# Tuning an antibody against a SIN3-like protein

The target was Paired amphipathic helix protein SIN3 4-like, from the IRL clade, and the sequence may cover just one domain of it.

Target sequence: MSGSSSANNVISTDDTLVYLDEIKDAFKDEVEKFNDFIEIMRDFKERRIDVEDVASRVKELFKEHEELLMKFNNYLPDEYKISPQ

Starting antibody Fv, numbered sequentially along each chain: VH: EVQLQESGPSLVKPSQTLSLTCSVTGDSITSNMWSWIRKFPGNKLEYMGYIKPDGSTYYHPSLKSRISITRDTSKNQHYLQLSSVTTEDTATYYCANGGLDYWGEGTLVTVSA VL: DIVLTQSPATLSVTPGDSVSLSCRASQSVVFILHWYQQKSHESPRLLIKYKDELDSGIPSRFSGSGSGTDFTLSINSVETEDFGMYFCQQSYSKPFTFGGGTKLEIK

The two are predicted to dock like this:
């Protein structure tokens, strides 16, 4: 039974807050990179960039944090999911 | 305050190209995404596409062979062109920003022989 | 394409009633779901963005909730200016799509 793939695609507010804390911790010695992530999200929310731009910028920003990059895929539509390669 | 106003013909013949202008005041067209939406008879809304600050575009797949969204930054205007129209393209056309929090008044375009 | 199904199609109420309008997506849009109001002969007006964030200037009697595939717009104590069409819209996956609308009308 693969209940997690089809029944559990809903991302909770708590899951998002935990993920934000993980990002903040990963960049604790690189505050400018965390600020860059927040700026990407704000640009998307304000519709200055689209999902293709988000995926591209997040891939570059998280290039040395592959686990965070792969978790970001939970928020992306299938056609924009980021490949580890 | 951002304001948008559509302009163009209200009647277009089948097989012709529909051309509309959106004039923007209160913001620079290079600082936001700008969209076209249409509303068909029967209250159906379709998101047609948009132009990004870098000039690249996105188009609805069903329109991709017929649609063009362009801009003139010196006039602070962006444009919709829809070629080879049929009566099924009869709709009220709106321009809006990317977030759809600012909309033009809309302009009814009827496609009729 | 993600299909957004709004229900009911028409909702008849008396001013002062509280109502809920439903929007269901054919697949998850996470929380990237917006609500618009359109009155006769007017352009659409953004009410709620990202499931629950009121746009600037929107009265607090409007609220949004939900996630994934099921979303709700609530109006606490409907006022006479609230009658009109309500549309949901997703901007999660291209093509961006609108729901078919709910007409809120006076009983």
């Amino acid at each position: 039974m693969s209940g997690s793939s089809s029944a559990n695609n809903v991302i909770s507010t708590d899951d998002t807050l935990v993920y934000l804390d993980e990002i903040k911790d990963a960049f604790k010695d690189e505050v400018e990179k965390f600020n860059d992530f927040i700026e990407i999200m704000r640009d998307f929310k304000e519709r200055r960039i689209d999902v293709e731009d988000v995926a591209s910028r997040v891939k570059e920003l998280f290039k040395e944090h592959e686990e965070l990059l792969m978790k970001f895929n939970n928020y992306l539509p299938d056609e924009y999911k980021i490949s580890p390669q | 305050e951002v304001q948008l106003q559509e302009s163009g013909p209200s009647l277009v013949k089948p097989s012709q190209t529909l051309s509309l202008t959106c004039s923007v005041t209160g913001d620079s067209i290079t600082s936001n995404m700008w969209s076209w939406i249409r509303k068909f008879p029967g209250n159906k809304l379709e998101y047609m596409g948009y132009i990004k600050p870098d000039g690249s575009t996105y188009y609805h797949p069903s329109l991709k062979s017929r649609i063009s969204i362009t801009r003139d930054t010196s006039k602070n205007q962006h444009y919709l062109q829809l070629s080879s129209v049929t009566t099924e393209d009869t709709a009220t056309y709106y321009c809006a920003n990317g977030g759809l929090d600012y909309w033009g008044e809309g302009t009814l375009v009827t496609v009729s022989a | 394409d993600i299909v957004l199904t709004q229900s009911p199609a028409t909702l008849s109420v008396t001013p002062g009633d509280s109502v809920s309008l439903s929007c269901r997506a054919s697949q998850s849009v996470v929380f990237i779901l917006h609500w618009y109001q359109q009155k006769s002969h007017e352009s659409p007006r953004l009410l709620i963005k990202y499931k629950d964030e009121l746009d600037s200037g929107i009265p607090s009697r409007f609220s949004g909730s939900g996630s994934g595939t099921d979303f709700t717009l609530s109006i606490n104590s409907v006022e006479t200016e609230d009658f009109g069409m309500y549309f949901c819209q997703q901007s999660y996956s291209k093509p961006f799509t609108f729901g078919g609308g709910t007409k809120l009308e006076i009983k």

Every gain, loss and tie described here, like every structure, was computed rather than measured.

## The light-chain loops and the surface around R47 and D50

The first variant combined H:N32->K with L:K94->R (H: and L: mark the antibody's heavy and light chains, and target residues have no prefix). Predicted affinity was far lower than for the starting design, which remained the parent, meaning the best design so far.

In CDR-L3, L:K94 had formed salt bridges with D50 and E52, while H:N32 in CDR-H1 had only grazed E46 and R48. The variant could not be placed reliably on the target, so its contacts were unknown. Arginine preserved the charge at L:94, which made the new lysine near the positive R48 a plausible suspect, though the two effects were not separated.

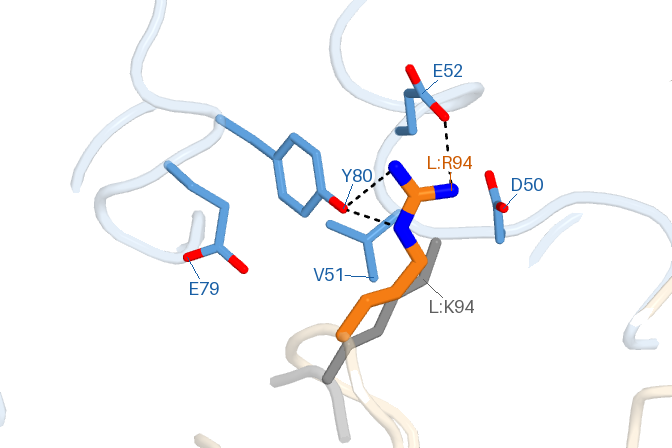
L:K94->R near D50, E52 and Y80, with the old side chain in gray, the new one in orange and target residues in blue. Here and below, any dashes link polar atoms that lie close in one sampled model; the text follows the consensus of the predictions, so the two can differ.

Next came H:M33->F, L:I32->E, L:S91->Q and L:Y92->I together, and computed binding went down. H:M33 had rested against R47, R48 and I49, L:I32 in CDR-L1 had touched F44, and L:S91 had hydrogen-bonded to R47. L:Y92 had lain across Y75, L76 and P77, with a hydrogen bond to the L76 backbone. No dependable structure emerged, but placing a charge beside the nonpolar F44 and removing a broad aromatic ring could both have been costly.

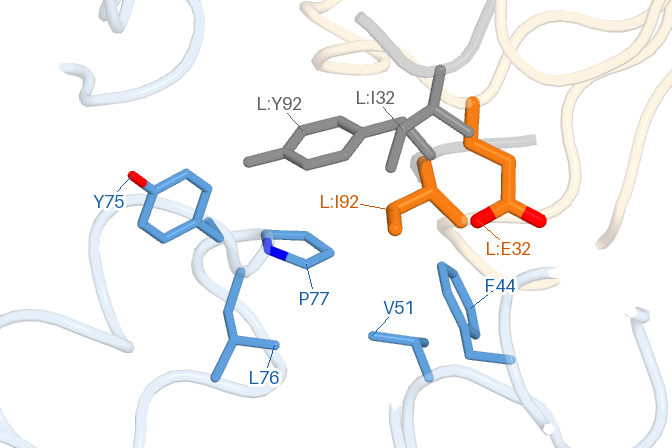
L:Y92->I and L:I32->E with the target's F44, Y75, L76 and P77.

The pair L:I32->L and L:Y92->F left predicted affinity about the same, and the parent was kept. Leucine met F44 as isoleucine had. Phenylalanine still covered Y75, L76 and P77, although the hydrogen bond to L76 was gone.

Elsewhere, H:M33 gained a backbone-to-backbone hydrogen bond with R47, H:P53 settled against R48 and L:F31 against Y75, while L:S93 lost its contact with P77. The ring at L:92 may have mattered more than its hydroxyl, or the new contacts may have offset the loss.

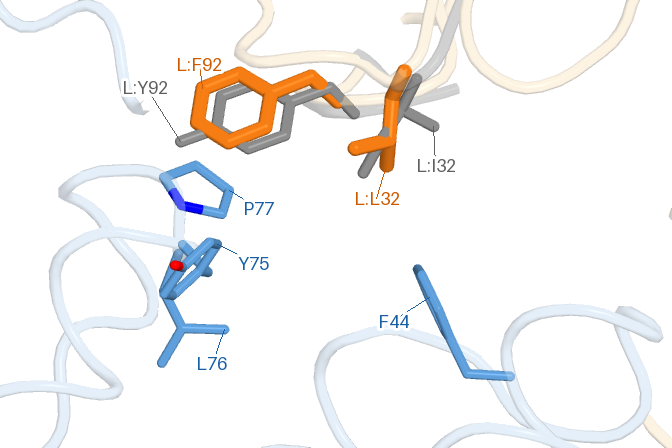
L:Y92->F and L:I32->L beside F44, Y75, L76 and P77.

With H:Y50->L, H:P53->I, L:I32->K and L:S93->I, computed binding fell sharply. In the parent's CDR-H2, H:Y50 had pressed against D50 and hydrogen-bonded to it, and H:P53 had just reached R48. L:S93 had touched P77 and hydrogen-bonded to E79. The variant had no trustworthy binding mode, but leucine and isoleucine side chains could not have supplied those hydrogen bonds, and the lysine put a charge at the position facing F44.

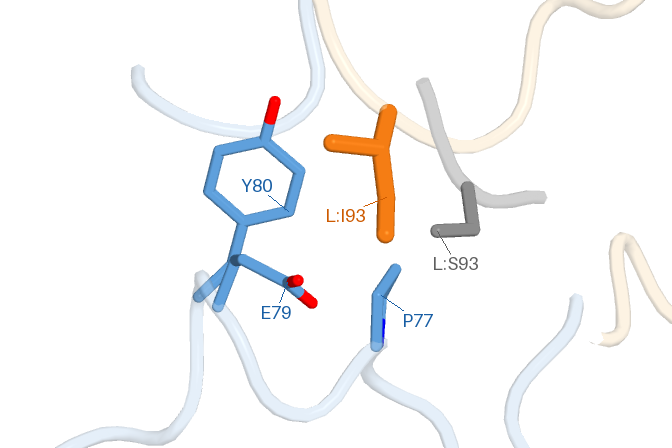
L:S93->I next to P77, E79 and Y80.

A variant carrying H:Y50->F, H:G98->E, L:Y92->V and L:K94->H was expected to hurt binding badly. Its placement was uncertain, so any explanation rested on the parent's contacts. The substitutions removed the hydroxyl facing D50, the ring covering Y75 to P77, and the dependable positive charge paired with D50 and E52. They also added a side chain at H:G98 in CDR-H3, whose backbone had hydrogen-bonded to R47 and where room may have been tight.

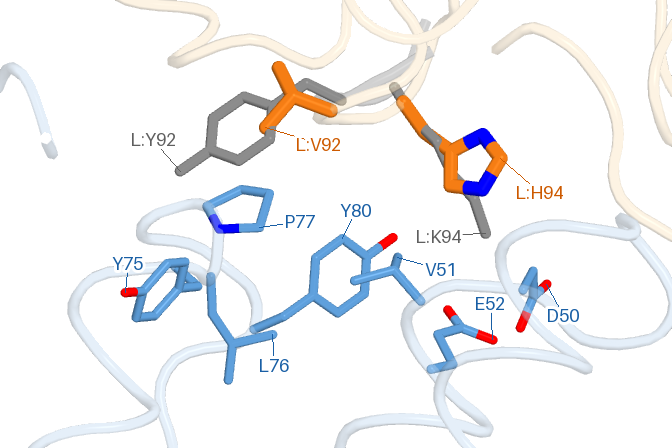
L:K94->H and L:Y92->V, with the variant overlaid on the parent's pose, near D50, E52, Y75 and P77.

## CDR-H1 and its light-chain partners

Predicted affinity was much lower for H:S31->E with L:Y92->M. H:S31 had made only glancing contact with R48, whereas L:Y92 had been closely engaged with Y75, L76 and P77. A flexible methionine may have been a poor stand-in for a flat ring on that patch. Without a reliable structure, however, the glutamate could not be cleared of blame.

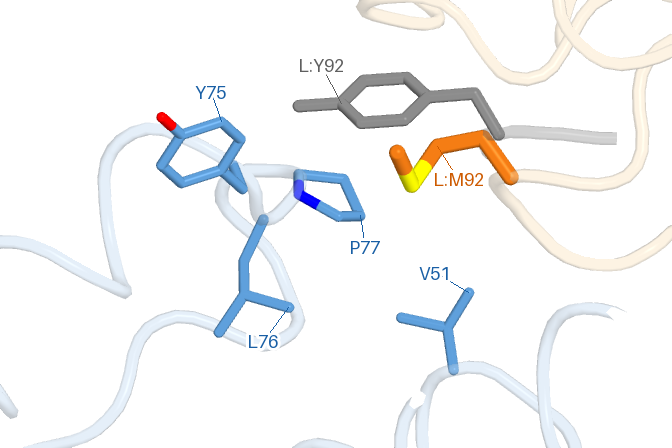
L:Y92->M alongside V51, Y75, L76 and P77.

When H:M33->E was paired with L:S91->Q, computed binding dropped steeply. Glutamate might seem a natural partner for R47 and R48, but methionine had packed along those residues and I49, a job suited to a largely nonpolar chain. Glutamine, meanwhile, may have been too long to reproduce serine's hydrogen bond to R47. The modelled complex was too uncertain to confirm either idea.

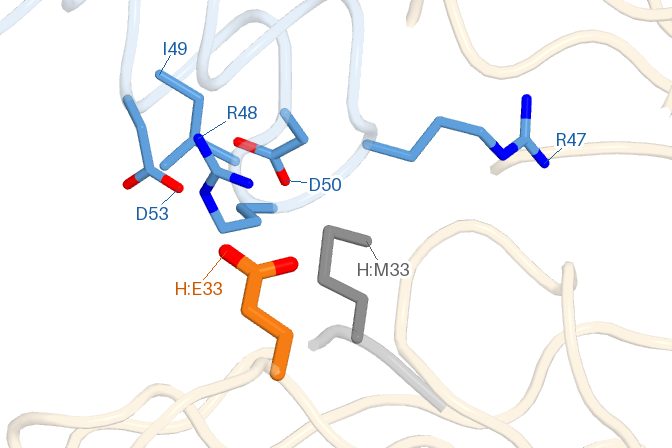
H:M33->E among R47, R48, I49 and D50.

The substitutions H:N32->D and L:V30->L gave higher predicted affinity, and both entered the new parent. In CDR-L1, valine had scarcely reached I11, while the longer leucine packed against Y75, a good match of aliphatic chain to aromatic ring. H:32 stayed peripheral, now brushing R47 instead of E46 and R48.

A negative charge there may have suited the nearby arginines, which would also fit the earlier result with lysine. Either substitution, or both, could have produced the gain.

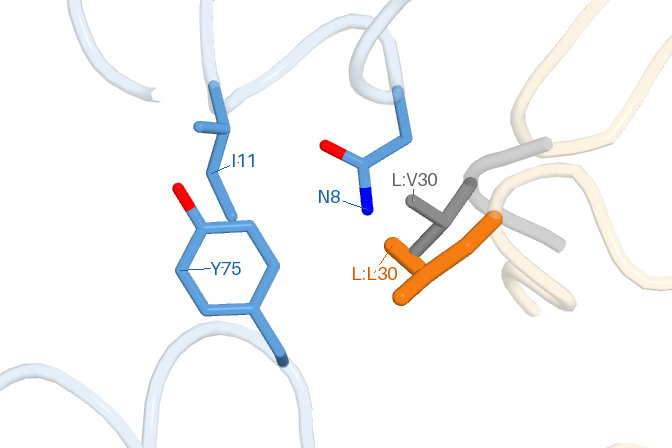
L:V30->L with the target's N8, I11 and Y75.

## CDR-L3 and the charged residues facing it

On this parent, L:H34->S and L:K94->R sent computed binding up, and both were carried forward. Arginine kept the salt bridges to D50 and E52, packed on E52 rather than D50, and added a hydrogen bond to Y80. Its broad guanidinium group can serve several partners at once. L:H34, hydrogen-bonded to R47 at the start, had only a marginal contact by now, and serine made no lasting one. The antibody also shifted on the target, and L:S91 gained a backbone hydrogen bond to R47.

The same arginine had appeared in the first variant, so that loss probably came from its companion substitution or from the different background.

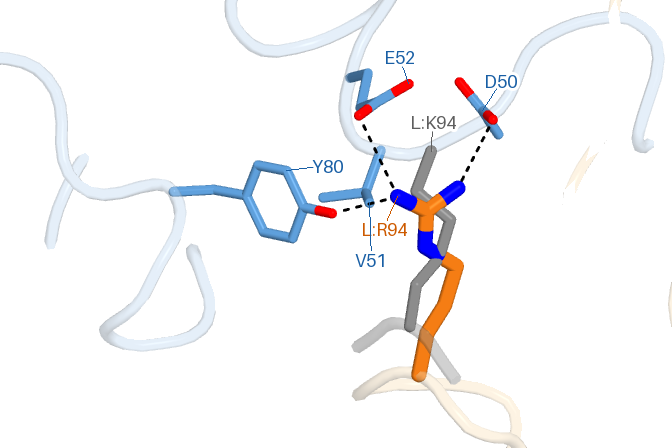
L:K94->R facing D50, V51, E52 and Y80.

The set H:P53->S, L:K51->I, L:S91->T and L:S93->K was expected to help, and all four joined the parent. L:T91 retained the backbone hydrogen bond to R47 and added one through its side chain. L:K93 lay against E79, replacing serine's hydrogen bond there and its contact with P77. The charges were complementary, although no salt bridge appeared.

H:S53 gave up proline's packing on R48, L:51 had no steady contact before or after, and H:M33 extended its packing to D50. The fuller hold on R47 was a plausible contributor, but no substitution was tested alone.

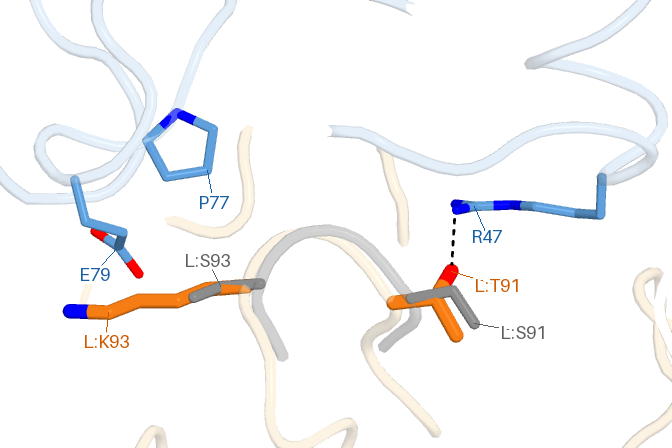
L:S93->K and L:S91->T with R47, P77 and E79.

Combining H:M33->F, L:L30->F, L:E53->L and L:T91->A made predicted affinity far lower, and no credible complex was obtained. Leucine could not replace the salt bridge from L:E53 in CDR-L2 to K45, and alanine lacked the hydroxyl that had bonded to R47. The phenylalanines also put rigid rings where aliphatic or flexible chains had fitted, against Y75 and along R47 to D50. Any of these might have contributed.

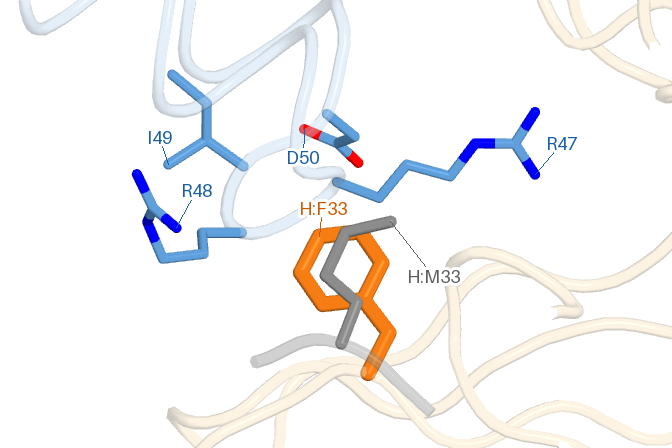
H:M33->F beside R47, R48, I49 and D50.

A large fall in computed binding followed L:Y92->T with L:R94->Y. In the parent, L:Y92 had covered Y75 to P77 and hydrogen-bonded to the backbones of Y75 and L76, while L:R94 had linked D50, E52 and Y80. The new contacts could not be established. Threonine was probably too small to cover the same surface, and tyrosine offered the acidic pair no positive charge.

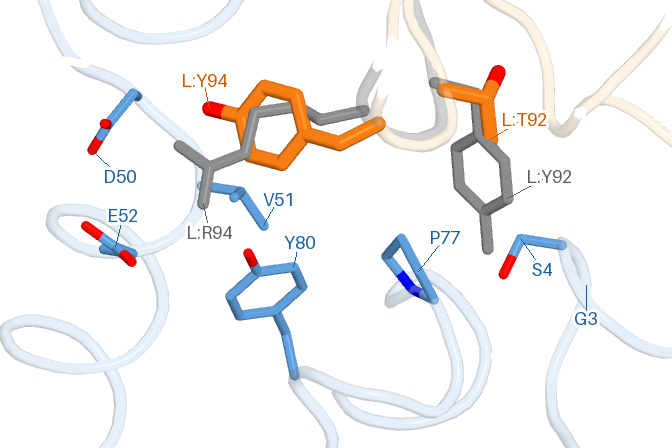
L:R94->Y and L:Y92->T, superimposed on the parent's pose, near D50, E52, P77 and Y80.

## CDR-H2 and CDR-H3

The variant with H:K52->Q and H:G99->A had much lower predicted affinity. H:K52 had nestled against D50 and D53 and formed salt bridges with both, which neutral glutamine could not do. H:G99 had only skimmed E46 and R47, though even a methyl group can disturb a loop that relies on glycine. With no reliable placement to inspect, lost charge pairing was a likely but unproven explanation.

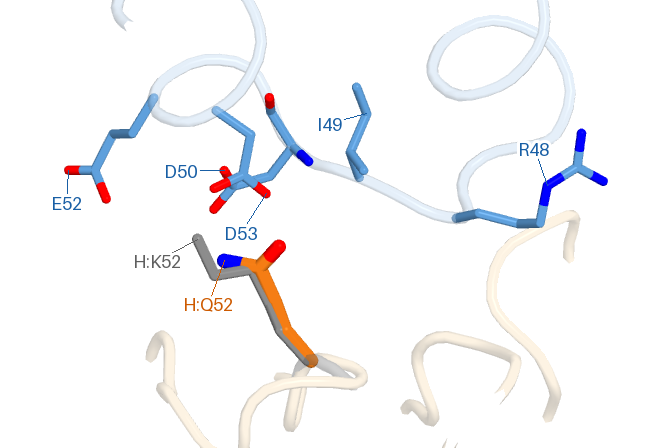
H:K52->Q, laid onto the parent's pose, with R48, D50, E52 and D53.

## CDR-L1 and nearby light-chain positions

L:I32->A together with L:F96->Y produced no clear change in computed binding, and neither was kept. By this stage L:I32 no longer packed on F44 and only brushed R47, as did the alanine. At L:96 in CDR-L3, tyrosine turned a faint contact with R47 into a hydrogen bond. That bond brought no evident net benefit, perhaps because polar groups must give up bonds to water before pairing with each other.

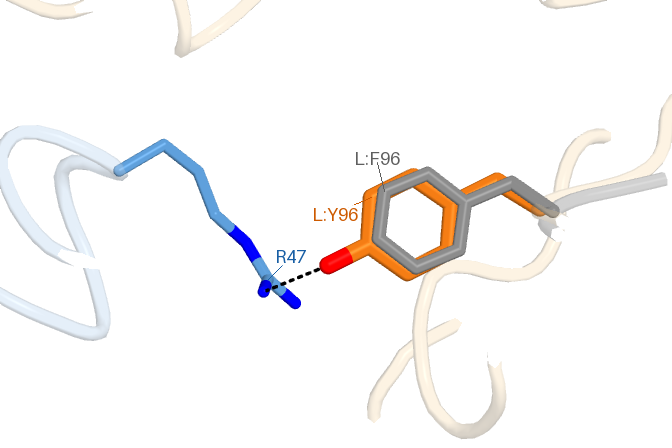
L:F96->Y next to the target's R47.

Pairing L:I32->A with L:D55->E held predicted affinity roughly level, so the parent stood. Alanine lost the slight contact with R47, and neither acid at L:55 in CDR-L2 engaged the target steadily. Both alanine variants suggested that this parent had little need for a large side chain at L:32.

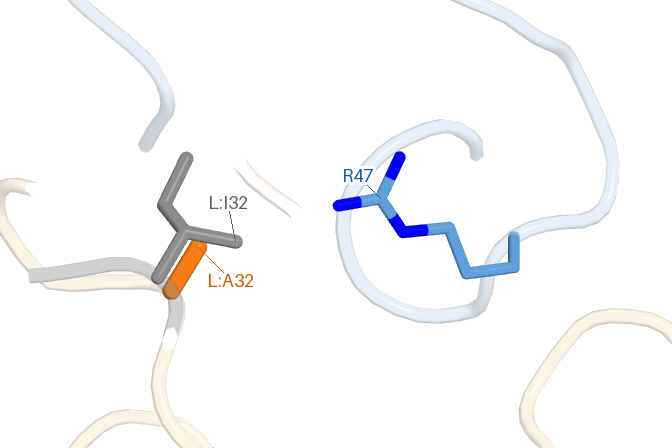
L:I32->A shown with R47.

For L:L30->Y with L:R94->M, computed binding went down a long way. Methionine was long and flexible but uncharged, so it could not keep arginine's salt bridges to D50 and E52 and was unlikely to bond to Y80. Tyrosine may also have been too bulky for leucine's place against Y75. The structure was too uncertain to distinguish these possibilities.

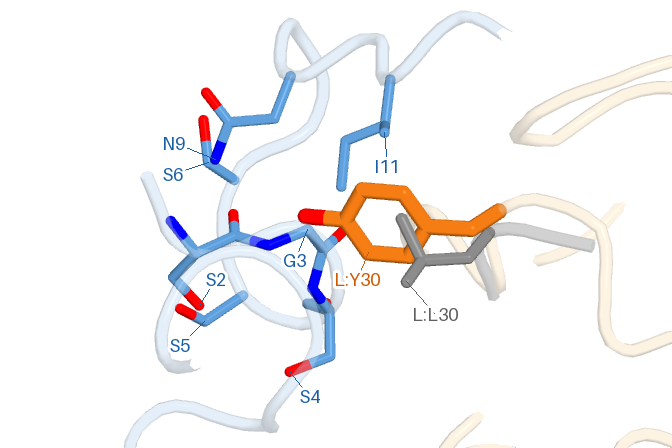
L:L30->Y, overlaid on the parent's pose, near the target's S4, N9 and I11.

## The interface as a whole

The best design was the parent formed by H:N32->D and L:V30->L, then L:H34->S and L:K94->R, then H:P53->S, L:K51->I, L:S91->T and L:S93->K. Its predicted affinity was far higher than the starting design's, and its interface was modelled with moderate confidence.

Final sequence: VH: EVQLQESGPSLVKPSQTLSLTCSVTGDSITSDMWSWIRKFPGNKLEYMGYIKSDGSTYYHPSLKSRISITRDTSKNQHYLQLSSVTTEDTATYYCANGGLDYWGEGTLVTVSA VL: DIVLTQSPATLSVTPGDSVSLSCRASQSVLFILSWYQQKSHESPRLLIKYIDELDSGIPSRFSGSGSGTDFTLSINSVETEDFGMYFCQQTYKRPFTFGGGTKLEIK

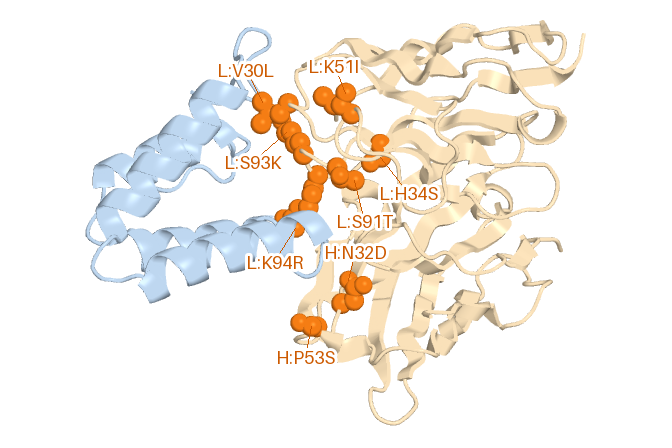
The whole final complex, with the target in pale blue, the antibody in pale orange and side chains that differ from the start as orange spheres.

The predictions favored positive charges facing the target's acidic cluster, with H:K52 on D50 and D53 and L:R94 on D50 and E52. H:Y50 added a hydrogen bond to D50, and L:K93 sat against E79. The target's basic stretch was best met by a small hydroxyl-bearing residue at L:91 for R47, a flexible methionine at H:33 along R47 to D50, and L:E53 and L:Y50 at K45. On the Y75 to P77 patch, the preference was for an aromatic ring at L:92, with leucine at L:30 alongside.

The predictions argued against neutralizing H:52 or L:94, removing the ring at L:92, replacing H:M33 or H:Y50, and placing glutamine at L:91, a charge at L:32 or an aromatic at L:30. Because substitutions always came in groups, each of these remained an inference. The most often repeated patterns were the ring at L:92 and the positive charge at L:94: every variant that gave up either had lower predicted affinity.